Target, the cyanophage baseplate Pam3 plug gp18 domain-containing protein: MREIPLRAIPNQRLAVTLDDANWLITVKTARNMMLCDIQRDDVMVIQGSRLIPNAPLIPYACLGSTGNFAVLTEQDELPWWEHFESTQTLIYWGNDDRSETHPAGD

Starting design, a 73-residue minibinder: QELEFFTKEKYWPKLLKLMGDHAALIGAAKTKKEAEKKAKKIKKVFKKKGYNVKVSVDYDEKRKRYEIYVKRQ

Predicted structure:
Amino acid sequence: MREIPLRAIPNQRLAVTLDDANWLITVKTARNMMLCDIQRDDVMVIQGSRLIPNAPLIPYACLGSTGNFAVLTEQDELPWWEHFESTQTLIYWGNDDRSETHPAGD
Amino acid sequence: QELEFFTKEKYWPKLLKLMGDHAALIGAAKTKKEAEKKAKKIKKVFKKKGYNVKVSVDYDEKRKRYEIYVKRQ
């Protein structure tokens, strides 16, 4: 799992290469909430989706077999840009960072 | 691949919820001894937070390293 550093600013766009894919992530403010767009290799995967806490941002059915993102918050509070450099963190995981059949701890 | 594992321990319980029934890759080391040492530390961190977890160490041939996975019990 990896941290993707966000700036504590209302609107931002970042390009990052993860697991041989070029991701373009837009995080933006609409009224009092955060929205996101995610592109993988120049293909829109999600657009105008509400930025939710502690859950995968890309629905399983939309993605197939690629990685995913989440915004981690301590109290399940909604993501808000003022906290992106302090108490709220964007993370990424690829399919190889998650195992359905891997025995953790015998 | 150059890994910077997610090390903000206060959010580690959120990883368990996020991964559900899947094990999550939480660390790695070049030797089995180092990986097992990290695994014991990781288990202690979760226990201090009130979580019983399973932690495993396995060699990954693709990445050429010992990998540390954590899963809720």

The site combined a hydrophobic patch on the target's strands (Ala70, Leu72, Ile91 and Trp93) with the surrounding loops, the N-terminus and a highly charged C-terminal tail. The binder's first helix laid Tyr11, Leu15, Leu18 and Met19 against the patch and its margins, and its Lys14 paired with target Asp76. The loop after this helix and the binder's strands met the tail.

Every structure and effect on binding described here was computed, and none was measured. Each design was made from, and compared with, the best design so far, called the template.

## Design 1: H22R

H22R, in the loop after the first helix, was predicted to be beneficial. The histidine had hydrogen-bonded to target Arg98 and rested against Ser99 and Glu100, whereas the arginine only grazed Trp93. The binder shifted, and its Lys10 gained a hydrogen bond to the backbone of target Ser86 while its Phe6 left the hydrophobic patch. These contacts did not readily explain the gain. The design became the template.

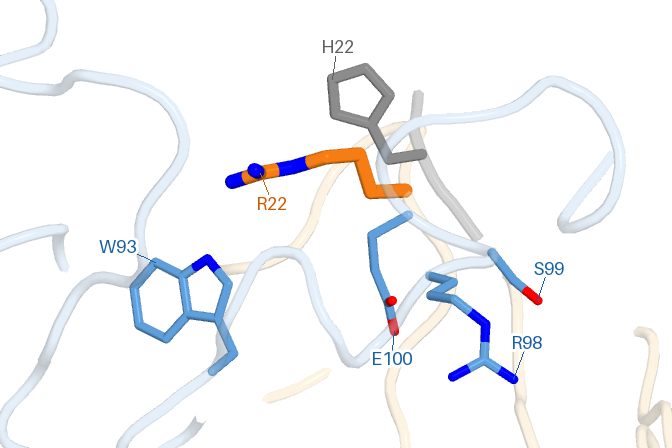
H22R near target Trp93, Arg98, Ser99 and Glu100, with the old side chain in gray, the new one in orange and target residues in blue. Each close-up shows one of several predicted models, with close polar atoms joined by dashes; a bond that most other predictions lack is treated as absent in the text.

## Design 2: K8H and K17R

Predicted affinity fell with K8H and K17R, and the template was kept. Binder Lys8, just before the first helix, had formed a salt bridge with target Glu3, which the shorter, mostly neutral histidine scarcely reached. At helix position 17, lysine and arginine alike only brushed target Asp76. Binder Lys10 and Tyr11 also lost hydrogen bonds to the target backbone, so the salt bridge was not necessarily the cause.

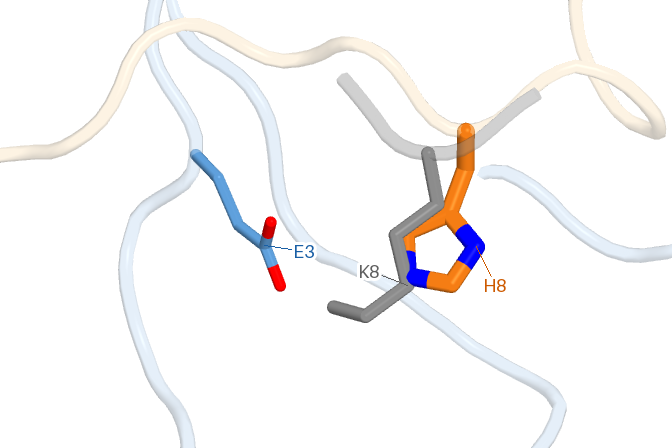
K8H beside target Glu3.

## Design 3: K8I, K10G and L25D

Together, K8I, K10G and L25D were predicted to be highly damaging and were discarded. No reliable complex could be modelled. In the template, binder Lys8 and Lys10 had paired with target Glu3 and Glu74, and Leu25, on the binder's first strand, had lain against target Met1. Glycine may have destabilized the helix, and aspartate would be a poor partner for methionine, but the effects were not separable.

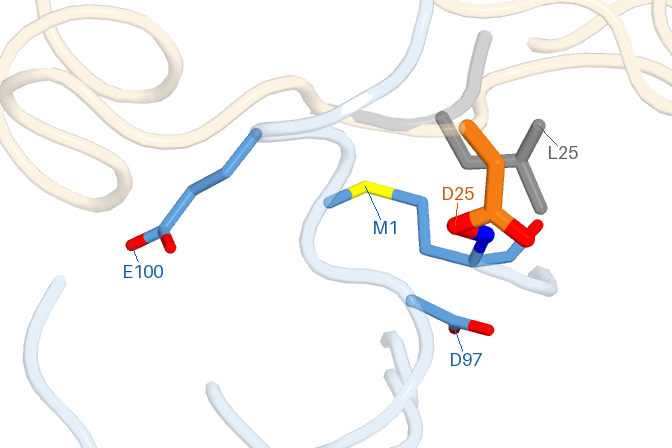
L25D with target Met1, Asp97 and Glu100.

## Design 4: Y11N

The single helix substitution Y11N brought a large predicted loss and was not retained. The tyrosine had covered target Leu72, Thr87 and Thr89 and hydrogen-bonded to the backbone of Ser86 and Gln88. With asparagine, the binder could not be placed with confidence. The small, polar side chain was probably unable to replace the ring's broad packing surface.

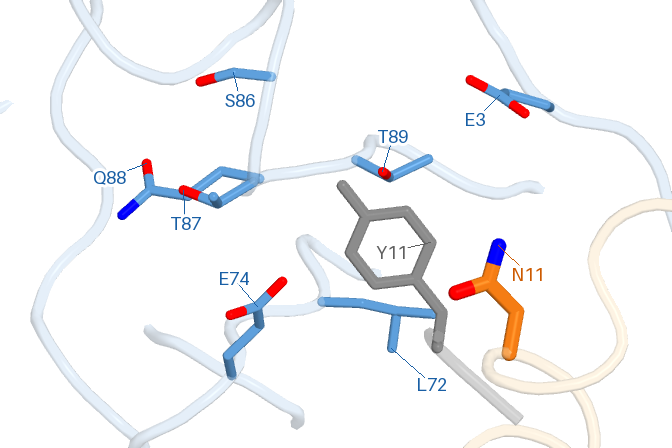
Y11N among target Leu72, Ser86, Thr87, Gln88 and Thr89.

## Design 5: K14H and K71T

The design carrying K14H and K71T was expected to be a much weaker binder, so the template stood. Its placement on the target was uncertain. Binder Lys14 had reached from the helix across target Asn54 to pair with Asp76, while binder Lys71, on the third strand, had no stable partner. Loss of the long, positive side chain at position 14 was therefore the likelier cause.

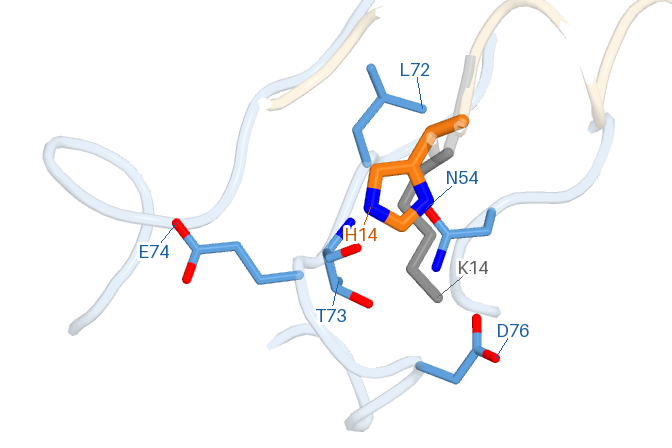
K14H near target Asn54, Glu74 and Asp76.

## Design 6: K10E and L18E

With K10E and L18E, both in the first helix, predicted affinity fell sharply. No dependable binding mode emerged, and neither was kept. Binder Leu18 had nestled among target Ala55, Pro56, Ala70 and Trp93, where burying a carboxylate would be costly. K10E also reversed a charge that had paired with target Glu74, so either substitution could have been responsible.

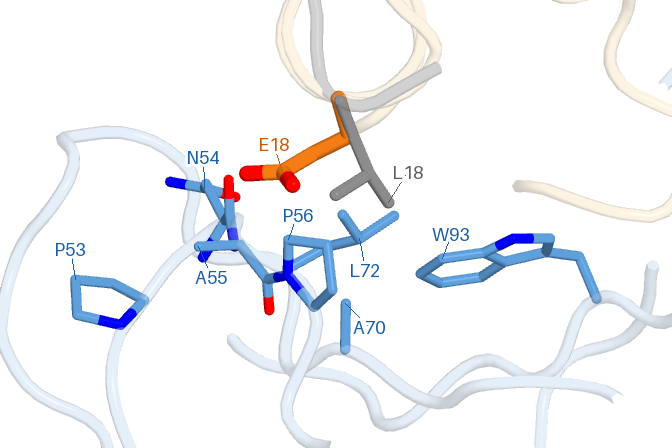
L18E, laid onto the earlier design's pose, among target Ala55, Pro56, Ala70 and Trp93.

## Design 7: F6D, K10L and M19I

The combination of F6D, K10L and M19I was predicted to be strongly deleterious and was dropped. Binder Phe6, in the opening loop, had touched target Met1, and binder Met19, in the helix, had touched Met1 and Trp93. A charged aspartate and a branched isoleucine may have disrupted this nonpolar cluster, while K10L removed the partner of target Glu74. No trustworthy structure was obtained to distinguish these possibilities.

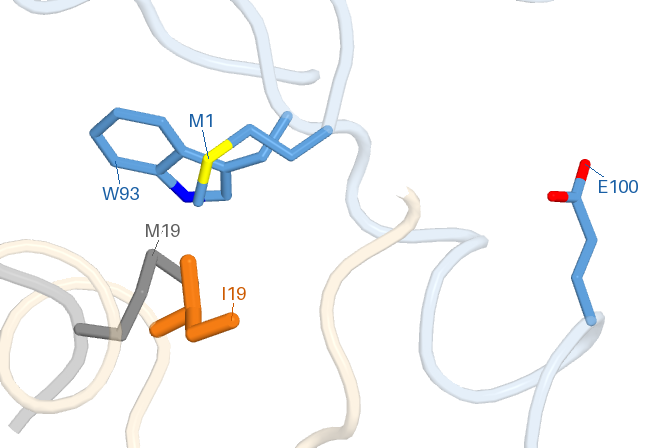
M19I with target Met1, Trp93 and Glu100.

## Design 8: F6I and K54E

F6I with K54E gave a predicted loss, leaving the template unchanged. Binder residue 6 traded target Met1 for Glu3 and Ile91, and residue 54, on the second strand, gave up a marginal contact with target Asp106. Binder Tyr11 also came away from target Thr87 and Thr89, which may have outweighed the new packing.

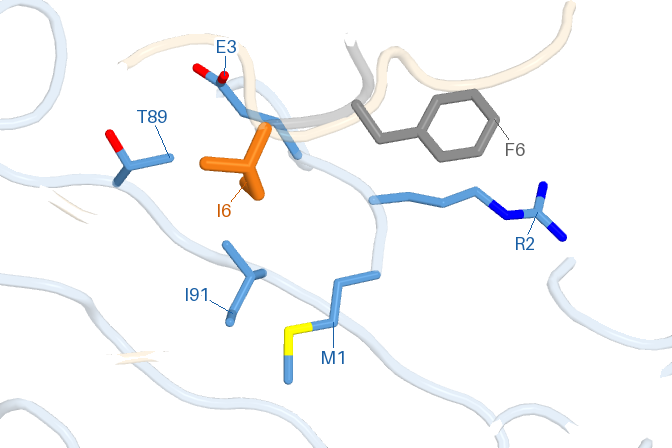
F6I near target Met1, Glu3 and Ile91.

## Design 9: L15M and D58E

Predicted affinity rose with L15M and D58E, and both entered the template. At helix position 15, methionine lay against target Met1 as leucine had. On the binder's second strand, Asp58 had lacked a stable partner, but the longer glutamate formed a salt bridge with target Arg98 and a hydrogen bond to His102. The binder also shifted, and the backbone of its Leu3 and Glu4 bonded to target Arg2 and Glu3. The extra reach plausibly helped, although neither substitution was tested alone.

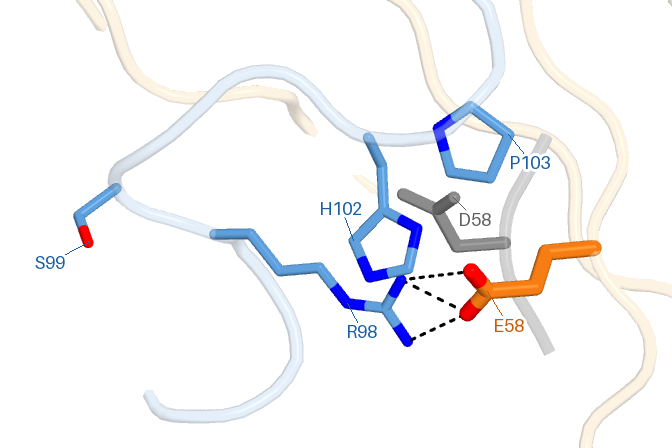
D58E with target Arg98, Ser99, His102 and Pro103.

## Design 10: M19W, R22K and L25I

A large predicted loss followed M19W, R22K and L25I, and none was carried forward. Binder Met19 had touched target Met1, Trp93 and Asp97, but the bulkier tryptophan kept only Trp93. Lysine at position 22 lacked the hydrogen bonds that arginine now made to the backbone of target Gly94 and Asp97. Binder residue 25 lost its backbone bonds to target Met1 and Asp97. The binder moved, apparently loosening its hold on both ends of the target chain.

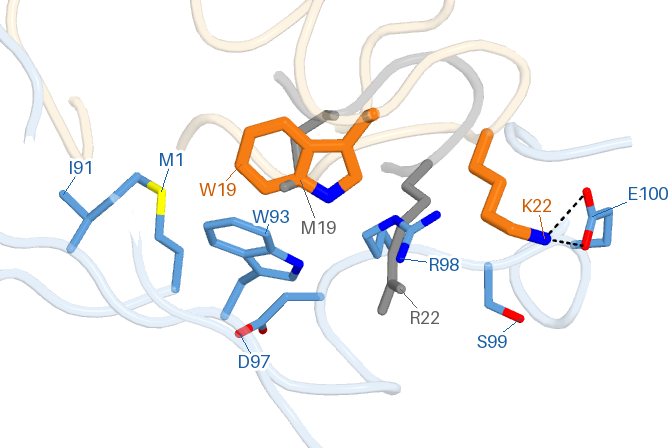
R22K and M19W near target Met1, Trp93, Asp97, Ser99 and Glu100.

## Design 11: K14E, K54L and R63H

K14E, K54L and R63H were jointly predicted to be severely damaging and were set aside. No convincing complex was found. K14E put a negative charge where lysine had met target Glu74 and Asp76, probably causing repulsion. Binder Arg63, in a loop, had paired with target Asp96, and binder Lys54 had touched Gly105, so their replacement may also have contributed.

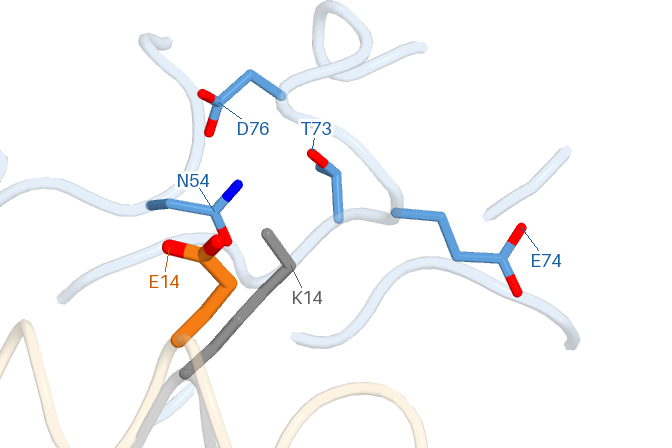
K14E beside target Asn54, Thr73, Glu74 and Asp76.

## Design 12: Y11F and R63K

Y11F and R63K yielded what was expected to be a stronger binder, which became the template. Phenylalanine kept the ring contacts with target Leu72, Thr73 and Glu74, suggesting that the tyrosine's hydrogen bond to Thr87 was dispensable. Binder Lys63 preserved the salt bridge to target Asp96 without the arginine's close approach to the like-charged target Arg2. That relief may have helped, as may a new salt bridge between binder Lys71 and target Glu100.

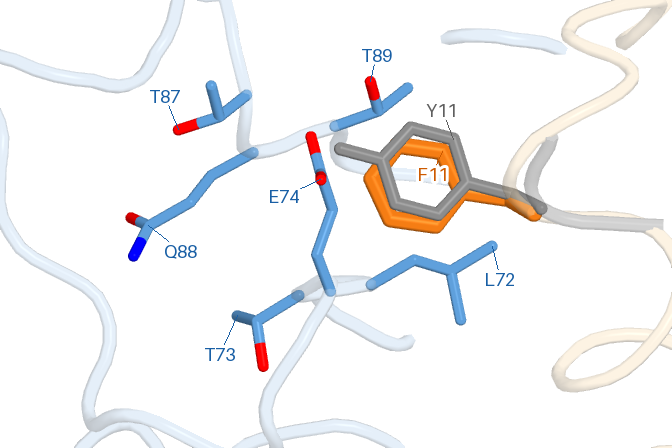
Y11F among target Leu72, Thr73, Glu74 and Thr87.

## Design 13: T7I, K8S and E9P

The adjacent substitutions T7I, K8S and E9P were predicted to be advantageous and were adopted. Binder Thr7 had made no lasting contact, whereas isoleucine lay against target Met1, Arg2, Glu3 and Ile91. Binder Ser8 replaced the salt bridge to target Glu3 with hydrogen bonds. The proline had no steady partner but sat at the start of the helix, where its rigid ring is often well accommodated. The added packing may have offset contacts lost between the binder's N-terminus and target Arg2.

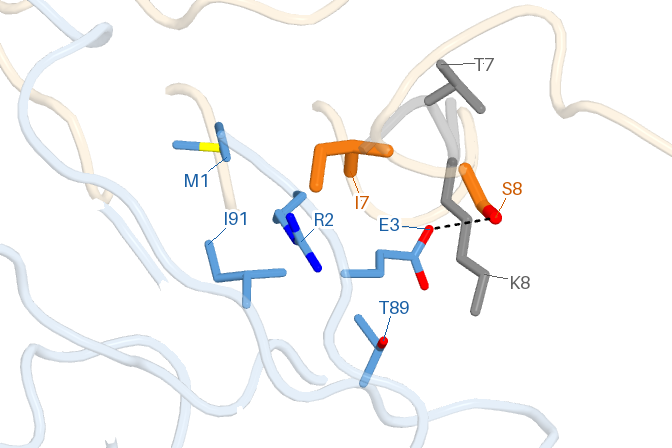
K8S and T7I with target Met1, Arg2, Glu3, Thr89 and Ile91.

## Design 14: A23E and E58D

A23E with E58D was predicted to be about neutral, and the template was retained. Binder loop residue 23 kept its backbone hydrogen bond to target Arg98 and added a salt bridge, while binder Asp58 still paired with the same arginine. A second acid may have added little to an already paired charge, and binder Arg22 lost its contact there.

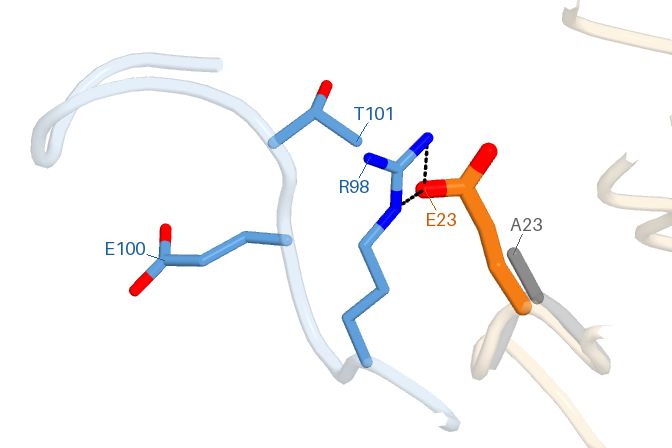
A23E near target Arg98, Glu100 and Thr101.

## Design 15: F11H, E58D and K63R

Predicted affinity fell steeply with F11H, E58D and K63R, which were not adopted. The smaller, more polar histidine kept target Leu72 and Thr89 but lost Glu74, Thr87 and Gln88. Binder residues 58 and 63 lost their salt bridges to target Arg98 and Asp96. Because Asp58 and Arg63 had both served in earlier templates, the histidine was a plausible cause, though the reversions may have added to it.

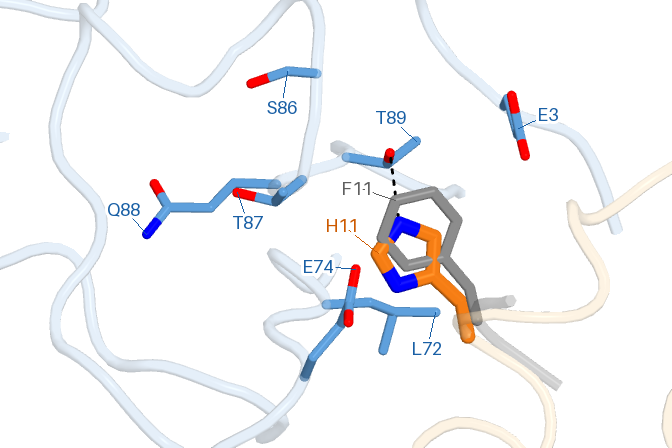
F11H among target Leu72, Glu74, Thr87, Gln88 and Thr89.

## Design 16: F11Y, L18W and Y69W

Combining F11Y, L18W and Y69W produced a large predicted loss, so the template stood. The complex could not be modelled reliably. Tyrosine had been accommodated at position 11 before, which pointed toward the tryptophans. One probably overfilled the target pocket that had held binder Leu18, and the other may have disturbed the contact between the binder's third strand and target Arg98.

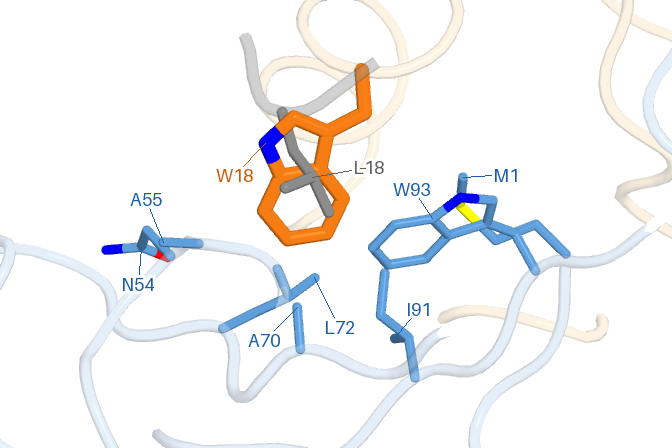
L18W with target Ala55, Ala70, Leu72, Ile91 and Trp93.

## Design 17: F6R and R22S

F6R and R22S were predicted to be deleterious as a pair and were not kept. Binder Phe6 had only skimmed the target's N-terminus, and arginine added a hydrogen bond to the backbone of Met1. At position 22, serine bonded to the backbone of target Arg98 but lacked arginine's packing against Trp93, Arg98 and Ser99. The new bonds apparently did not compensate for that lost surface.

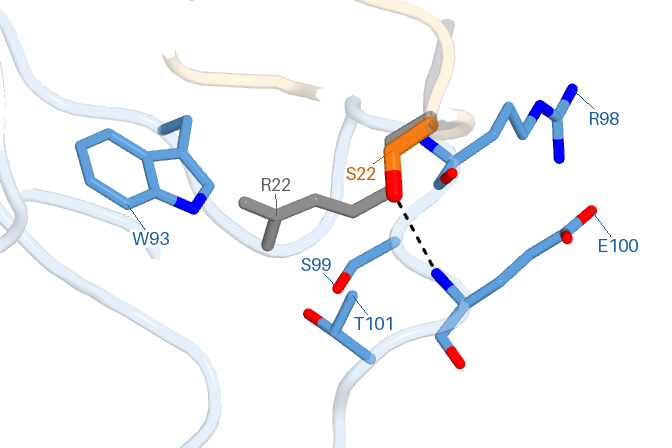
R22S near target Trp93, Arg98 and Ser99.

## Design 18: L18I and A23D

With L18I and A23D, the design was expected to be a weaker binder and did not replace the template. Isoleucine kept target Trp93 but traded Ala55, Pro56 and Ala70 for Asn54 and Leu72, suggesting a poorer fit to the pocket. Binder Asp23 gained a salt bridge to target Arg98 but lost the backbone hydrogen bond, and binder Ala24 and Leu25 lost contacts with target Met1. Either substitution could have accounted for the result.

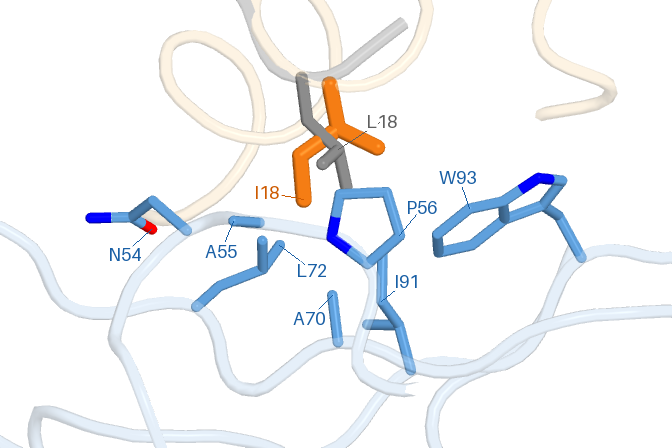
L18I among target Asn54, Ala55, Pro56, Ala70, Leu72 and Trp93.

## The final design

Design 13 was the best overall and was expected to be a much stronger binder than the start. It carried T7I, K8S, E9P, Y11F, L15M, H22R, D58E and R63K.

Final sequence: QELEFFISPKFWPKMLKLMGDRAALIGAAKTKKEAEKKAKKIKKVFKKKGYNVKVSVEYDEKKKRYEIYVKRQ

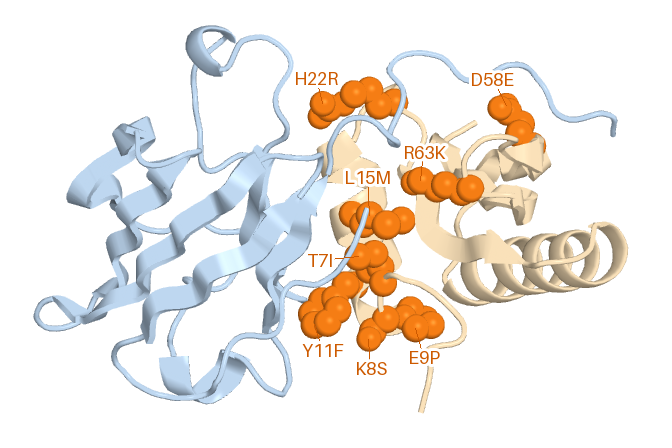
The final complex, with the target in pale blue, the binder in pale orange and side chains that differ from the start as orange spheres.

The predictions favored a hydrophobic helix face, with phenylalanine or tyrosine at binder position 11 over target Leu72, and leucine at 18 in the pocket formed by target Ala55, Pro56, Ala70 and Trp93. Binder Ile7, Met15 and Met19 extended this surface around target Met1.

Around that core, they favored binder Lys10 and Lys14 facing target Glu74 and Asp76, an acid at 58 for target Arg98, and lysine at 63 for target Asp96. Binder Ser8 hydrogen-bonded to target Glu3, binder Arg22 lay along the tail, and the backbone of binder residues 23 and 25 tied down the target's two ends.

Disfavored designs had smaller polar residues at position 11, a charged, bulkier or differently branched residue at 18, or replacements for binder Lys10, Lys14, Met19, Arg22 or Leu25. Only H22R and Y11N were tested alone, so the other preferences were inferred from combined substitutions.